A glycine, with no side chain to fill the space above it, sits among the leucines and valine of a helix in the target, a RelE/ParE family type II toxin from Lactococcus. This helix, a nearby strand and adjoining loops form the site for a nanobody binder.

Target sequence: MAHEFKLVFSEESKRYLKKIYDYIVLNFFSEISARRKVDLLLLGSEVLEKIPELGFDVFQKTGKKFLGMENIRILVIEKYLAVYQIDFEENTINIFRFLNIKTNYLRYLR

Starting nanobody: DVQLQESGGGLVQAGGSLRLSCAASGSTIRFKIMGWWRQAPGKEREFVARITRGGSTDLADSVKGRFTISIDSAENTLALQMNRLKPEDTAVYYCFAFDDTLYWGQGTQVTVSS

In silico complex, binder last:
Amino acid sequence: MAHEFKLVFSEESKRYLKKIYDYIVLNFFSEISARRKVDLLLLGSEVLEKIPELGFDVFQKTGKKFLGMENIRILVIEKYLAVYQIDFEENTINIFRFLNIKTNYLRYLR
Amino acid sequence: DVQLQESGGGLVQAGGSLRLSCAASGSTIRFKIMGWWRQAPGKEREFVARITRGGSTDLADSVKGRFTISIDSAENTLALQMNRLKPEDTAVYYCFAFDDTLYWGQGTQVTVSS
Repeated sequence: MAHEFKLVFSEESKRYLKKIYDYIVLNFFSEISARRKVDLLLLGSEVLEKIPELGFDVFQKTGKKFLGMENIRILVIEKYLAVYQIDFEENTINIFRFLNIKTNYLRYLR
Repeated sequence: DVQLQESGGGLVQAGGSLRLSCAASGSTIRFKIMGWWRQAPGKEREFVARITRGGSTDLADSVKGRFTISIDSAENTLALQMNRLKPEDTAVYYCFAFDDTLYWGQGTQVTVSS
């Protein structure tokens, strides 16, 4: 059976996209660059609808939970991380948040 | 720093052919997966094709039999051969590549006229 997954963005992830957009406009005066950066994250996230397991499994890779949760995956999209979970019951890809790659995500591991 | 650069886009009449290329600069990474995504004006972005390092391919139903995806082994260069083009194939085509990090190109315009 072919499985079609649908993206679901958390409110936190949506706020981060707006934050990136606003940061670039305010600091570099370029709506084109801001739009391109947001599109990078959206397009990268959309790949997960076709390849849900592209990001690495945090628990499998590190032996630790992400914020106390199992079954969390991270996809590296250039200089950003998409933190997500696959919901096999609802056939959804739940994007919890985006992080800058400079963020030490290890601090979220328990 | 890895950058993907698409080339080969342009204007072509319906029934014609184009060959898109995608090359990585700034790295000798051997990508595990490479492929193409596209977006037509006013439409959602859609998957076109992917190829794995082992040679396994997957193409969207709308392009099967017309498009062929390949990797040039000598150059680590991704190619998309597009034959029997239709106006519906008009879109910006984006290259992607993955090796534990997902990279995207800037896109190249393909316009198919009647």

Every structure and effect described here comes from computational prediction, and none has been measured. Residues are numbered sequentially along each chain, without an antibody numbering scheme. Each variant is built on and compared with the reference, the best design so far.

## Variant 1

Q: In the binder's CDR3, D100 grazes target V76. L102 packs against target G44, V47, L75 and I77, and forms backbone hydrogen bonds with V76 and E78. What follows from D to Q at position 100 with L to I at position 102?

A: The pair is predicted to destabilize the complex, and no reliable pose emerges. Isoleucine branches next to the backbone and may fit differently, but either mutation could be responsible.

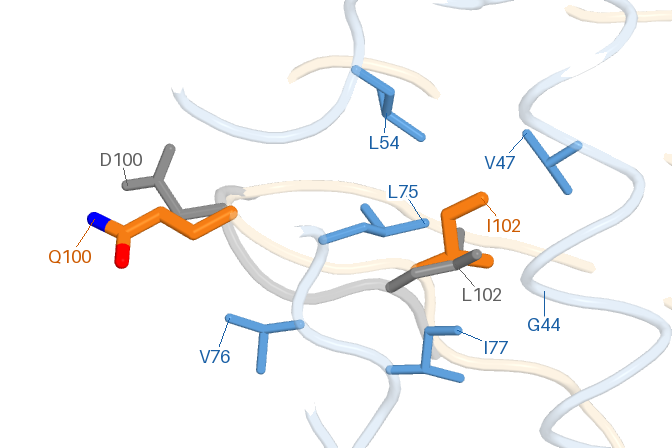
D to Q at 100 and L to I at 102, overlaid on the earlier pose near target G44, V47, L75 and V76, with old side chains gray, new ones orange and target residues blue. These views use one predicted model apiece and draw its polar contacts as dashes; the text goes by what most predictions agree on, which may be fewer bonds.

## Variant 2

Q: Binder L102 bridges the target's helix and strand. How does L to M at position 102 fare?

A: It is computed to be unfavorable in this background. The binder's placement is uncertain, so contacts offer no explanation.

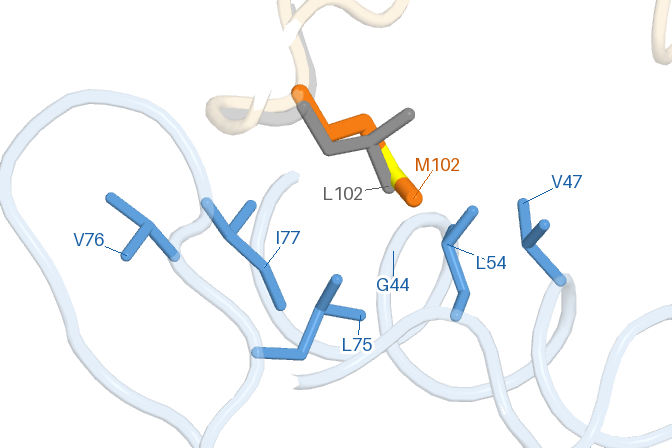
L to M at 102, with target G44, V47, L75 and I77.

## Variant 3

Q: Binder I33, in CDR1, brushes target L54, while T101 rests on target V76 and E78. What about I to M at position 33 with T to H at position 101?

A: Predicted binding is severely impaired, with no dependable pose. Histidine's ring might sit awkwardly against the strand, though its effect cannot be separated from the methionine's.

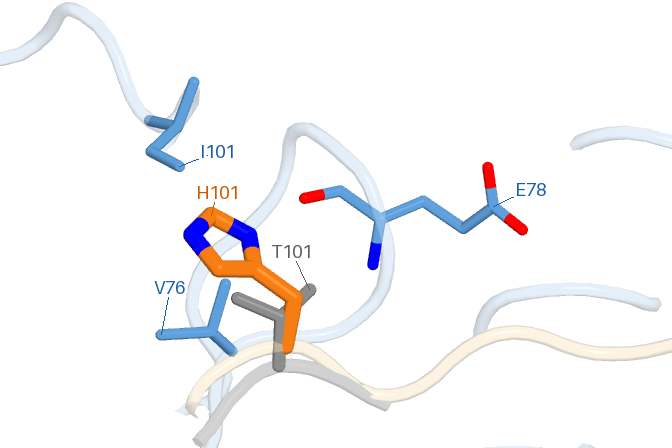
T to H at 101, with target V76 and E78.

## Variant 4

Q: Binder F98, in CDR3, lies against target L54 and L75, and L102 shares the L75 contact. What happens with F to L at position 98 and L to T at position 102?

A: The modelled interface deteriorates sharply, and the binder cannot be placed with confidence. Both side chains shrink, plausibly leaving a hydrophobic patch poorly covered.

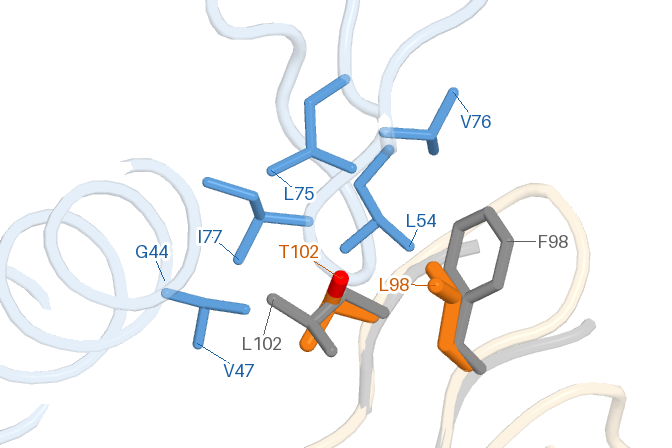
F to L at 98 and L to T at 102, overlaid on the earlier pose near target V47, L54 and L75.

## Variant 5

Q: Binder R50, in CDR2, leans on target I51. What does R to H at position 50 do?

A: It is predicted to stabilize the complex, and H50 enters the reference. The I51 contact persists. A compact, mostly neutral ring may suit that nonpolar neighbor better than a long, charged chain.

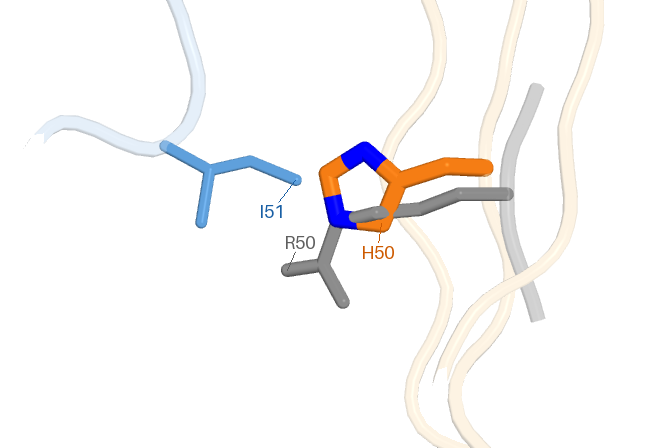
R to H at 50, with target I51.

## Variant 6

Q: Binder T101 contacts target V76 and E78, while Y103 only skims E78. What comes of T to V at position 101 with Y to W at position 103?

A: The modelled interface improves, and both mutations are carried forward. V101 keeps threonine's partners, and W103 now packs against E78. Replacing a hydroxyl with a methyl may suit V76, and the larger ring may cover more of E78, but neither mutation can be credited alone.

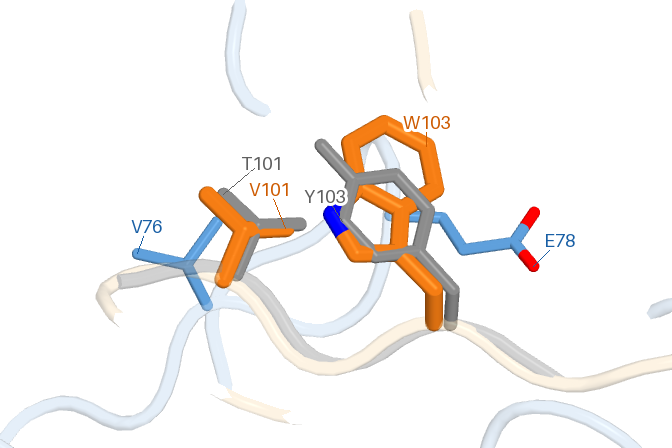
T to V at 101 and Y to W at 103, with target V76 and E78.

## Variant 7

Q: Binder L102 meets target G44, V47, L75 and I77 with its side chain, and V76 and E78 with its backbone. What is the effect of L to S at position 102?

A: The mutation is computed to be highly unfavorable. S102 keeps the backbone hydrogen bonds and adds one to the backbone of V76, but the packing disappears. The extra bond apparently cannot replace buried nonpolar surface.

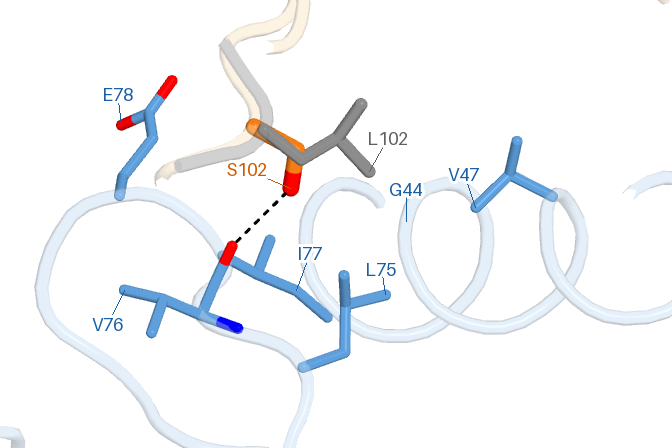
L to S at 102, with target G44, V47, L75, V76, I77 and E78.

## Variant 8

Q: Binder D99, in CDR3, has no lasting contact with the target. How does D to S at position 99 compare?

A: Predicted binding is essentially unchanged, and the reference keeps D99. Serine also stays clear of the target, which probably explains why losing the charge matters little.

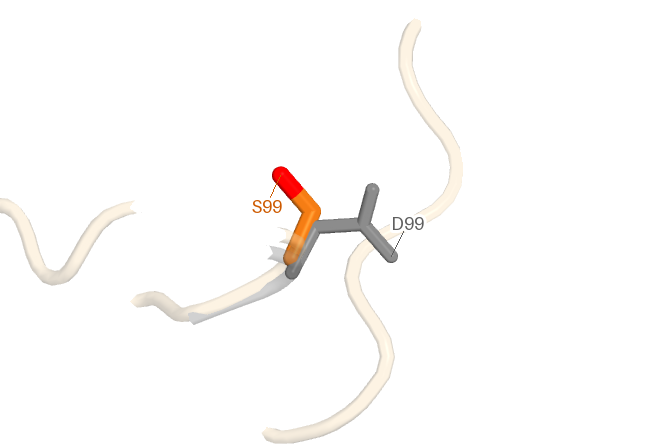
D to S at 99, with no target residue near enough to draw.

## Variant 9

Q: Binder H50 touches target I51, and F98 covers target L54 and L75. What results from H to Y at position 50 with F to T at position 98?

A: Together they are predicted to destabilize the complex greatly. Y50 still meets I51, but T98 reaches only L54, and binder Y94 loses target L43. Uncovering L75 is a plausible cause, although tyrosine may contribute.

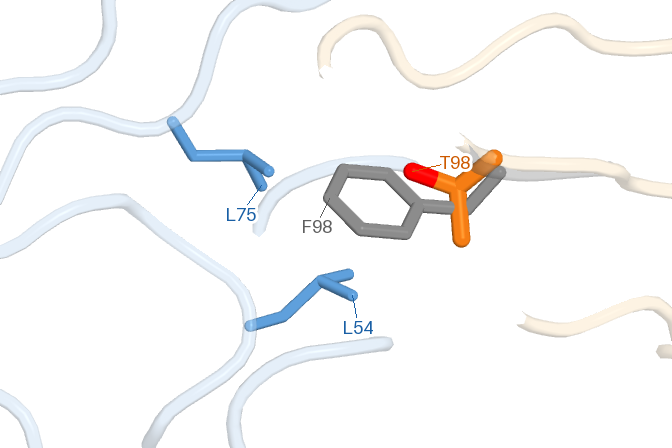
F to T at 98, with target L54 and L75.

## Variant 10

Q: The ring of binder F98 spans target L54 and L75. What does F to I at position 98 bring?

A: The modelled interface deteriorates markedly. I98 retains L54 but misses L75, while binder R45 and Y94 stop packing on target E46 and L43, respectively. Hydrophobicity alone seems insufficient here.

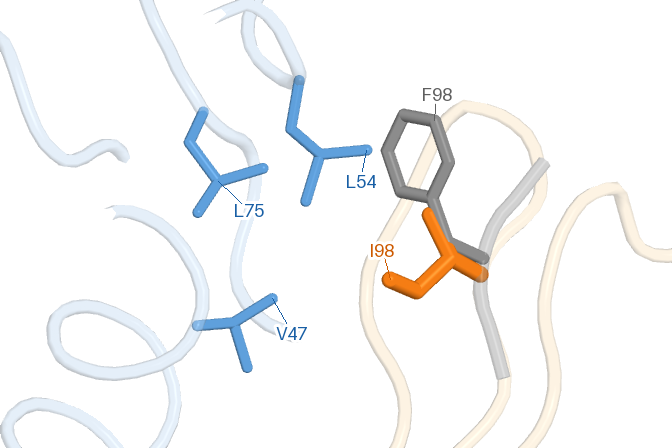
F to I at 98, with target V47, L54 and L75.

## Variant 11

Q: With binder F98 still against target L54 and L75, how does F to L at position 98 fare by itself?

A: It is predicted to impair binding substantially. L98 contacts only L54, and binder W37 loses target L43. Leucine probably lacks the ring's reach.

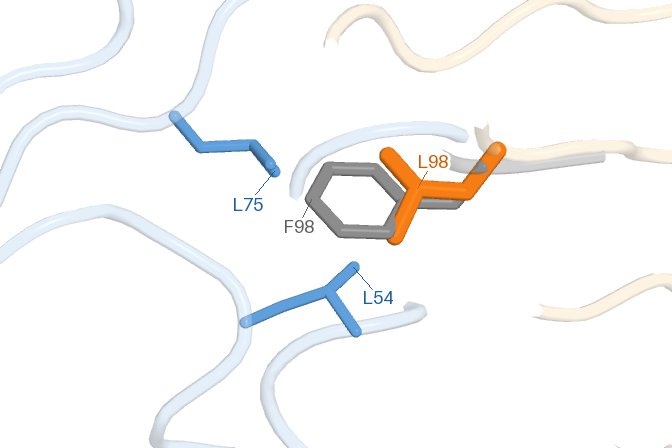
F to L at 98, with target L54 and L75.

## Variant 12

Q: Binder F98 has nonpolar partners in target L54 and L75. What follows from F to N at position 98?

A: This is computed to be unfavorable. N98 also keeps L54 and loses L75, the likely cost. Why the penalty is milder than with leucine or isoleucine is unclear from these contacts.

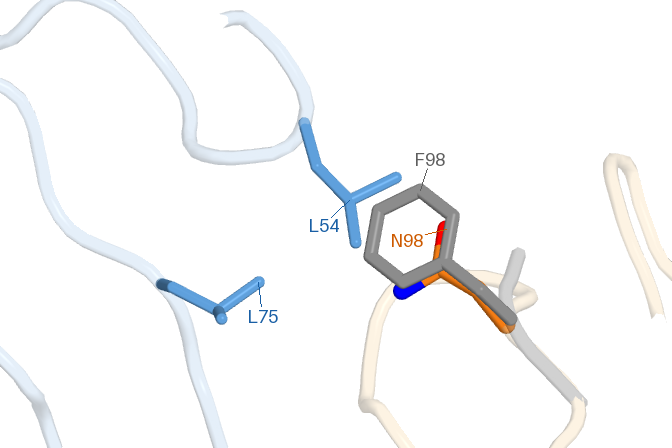
F to N at 98, with target L54 and L75.

## Variant 13

Q: Binder L102 nestles among target G44, V47, L75 and I77. What about L to N at position 102?

A: The complex is predicted to be strongly destabilized, and no trustworthy pose results. Asparagine resembles leucine in outline, but its amide would probably find few hydrogen-bond partners among these side chains.

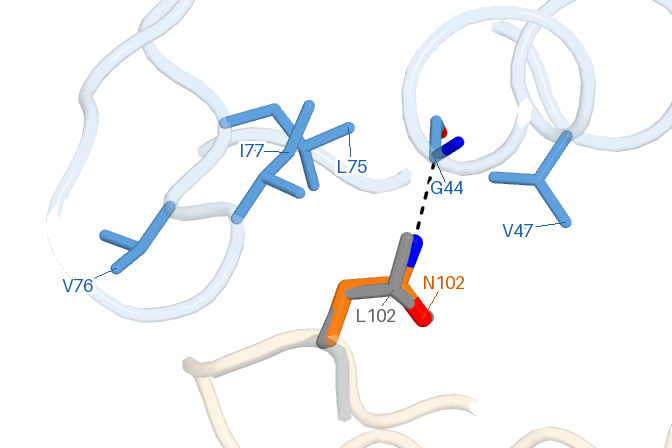
L to N at 102, with target G44, V47, L75 and I77.

## Variant 14

Q: Binder F98 contacts target L54 and L75, and V101 contacts target V76 and E78. What happens with F to P at position 98 and V to N at position 101?

A: A steep deterioration of the modelled interface leaves the pose unresolved. Proline removes the aromatic ring and constrains the backbone, while asparagine puts a polar group by V76. Either or both could matter.

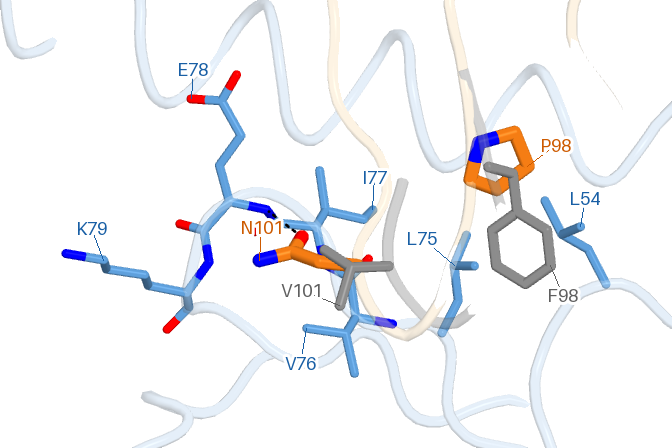
F to P at 98 and V to N at 101, with target L54, L75, V76 and E78.

## Variant 15

Q: Binder L102, on target G44, V47, L75 and I77, is now flanked by V101 and W103. What does L to M at position 102 do here?

A: It is predicted to improve binding, and M102 joins the reference. Methionine keeps the backbone hydrogen bonds and packs on G44, V47 and L75, though no longer on I77, so the contacts do not explain the gain. The same mutation was computed to be unfavorable in variant 2. The intervening changes at positions 50, 101 and 103 may let its flexible chain settle better.

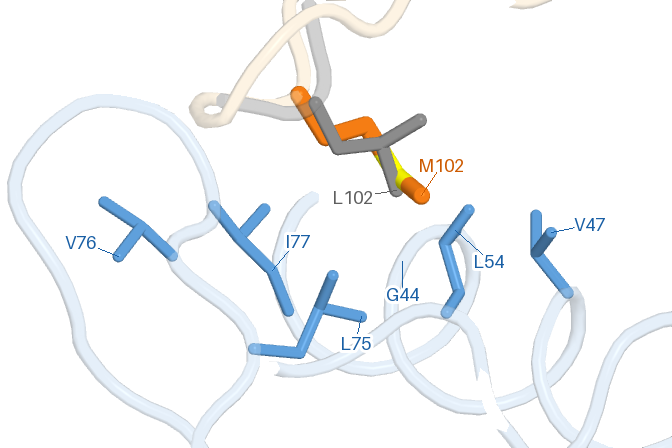
L to M at 102, with target G44, V47, L75 and I77.

## Variant 16

Q: Binder F98 packs on target L54 and L75, sharing the latter with M102. How does F to L at position 98 fare in this setting?

A: The computed effect is strongly unfavorable. L98 again touches only L54, suggesting that M102 cannot compensate for the missing ring.

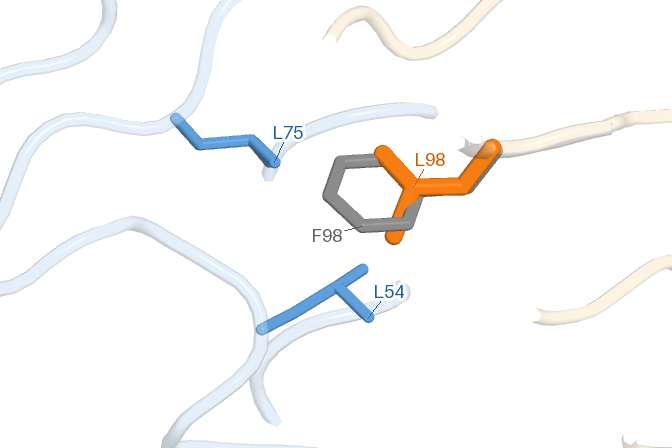
F to L at 98, with target L54 and L75.

## What the target favors

The best design is variant 15, which carries H50, V101, M102 and W103. It has a confidently modelled interface and is predicted to bind far better than the starting nanobody.

Final sequence: DVQLQESGGGLVQAGGSLRLSCAASGSTIRFKIMGWWRQAPGKEREFVAHITRGGSTDLADSVKGRFTISIDSAENTLALQMNRLKPEDTAVYYCFAFDDVMWWGQGTQVTVSS

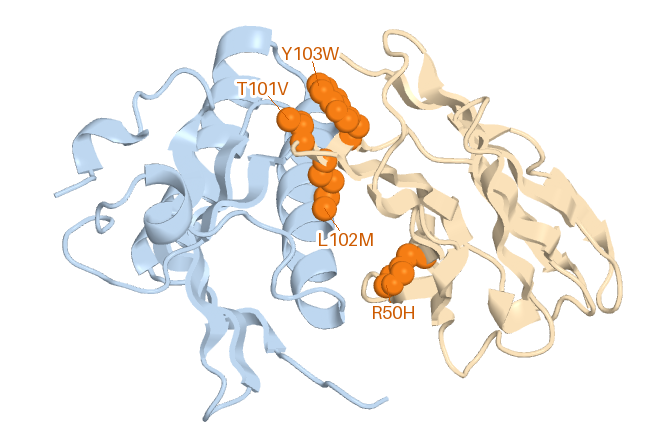
The final complex, with the target pale blue, the binder pale orange and side chains that differ from the start as orange spheres.

The predictions favor a binder that covers the target's nonpolar patch while its CDR3 backbone hydrogen-bonds to V76 and E78. Binder position 98 does best with phenylalanine, the only residue tried that spans target L54 and L75. Position 102 needs a sizable hydrophobic side chain over target G44, V47 and L75, with leucine or methionine preferred according to the background. Histidine is favored over arginine at position 50, and valine at 101 with tryptophan at 103 is favored as a pair. Position 99 tolerates serine.

The binder's framework supplies further contacts, untested by mutation. W37, Y94 and W104 pack on the target helix around L43, F47 meets target K50, and R45 and D1 form salt bridges with target E46 and K79, respectively.

The predictions argue against smaller side chains at position 98, against polar ones at 102, and against trading hydrophobic packing there for an extra hydrogen bond.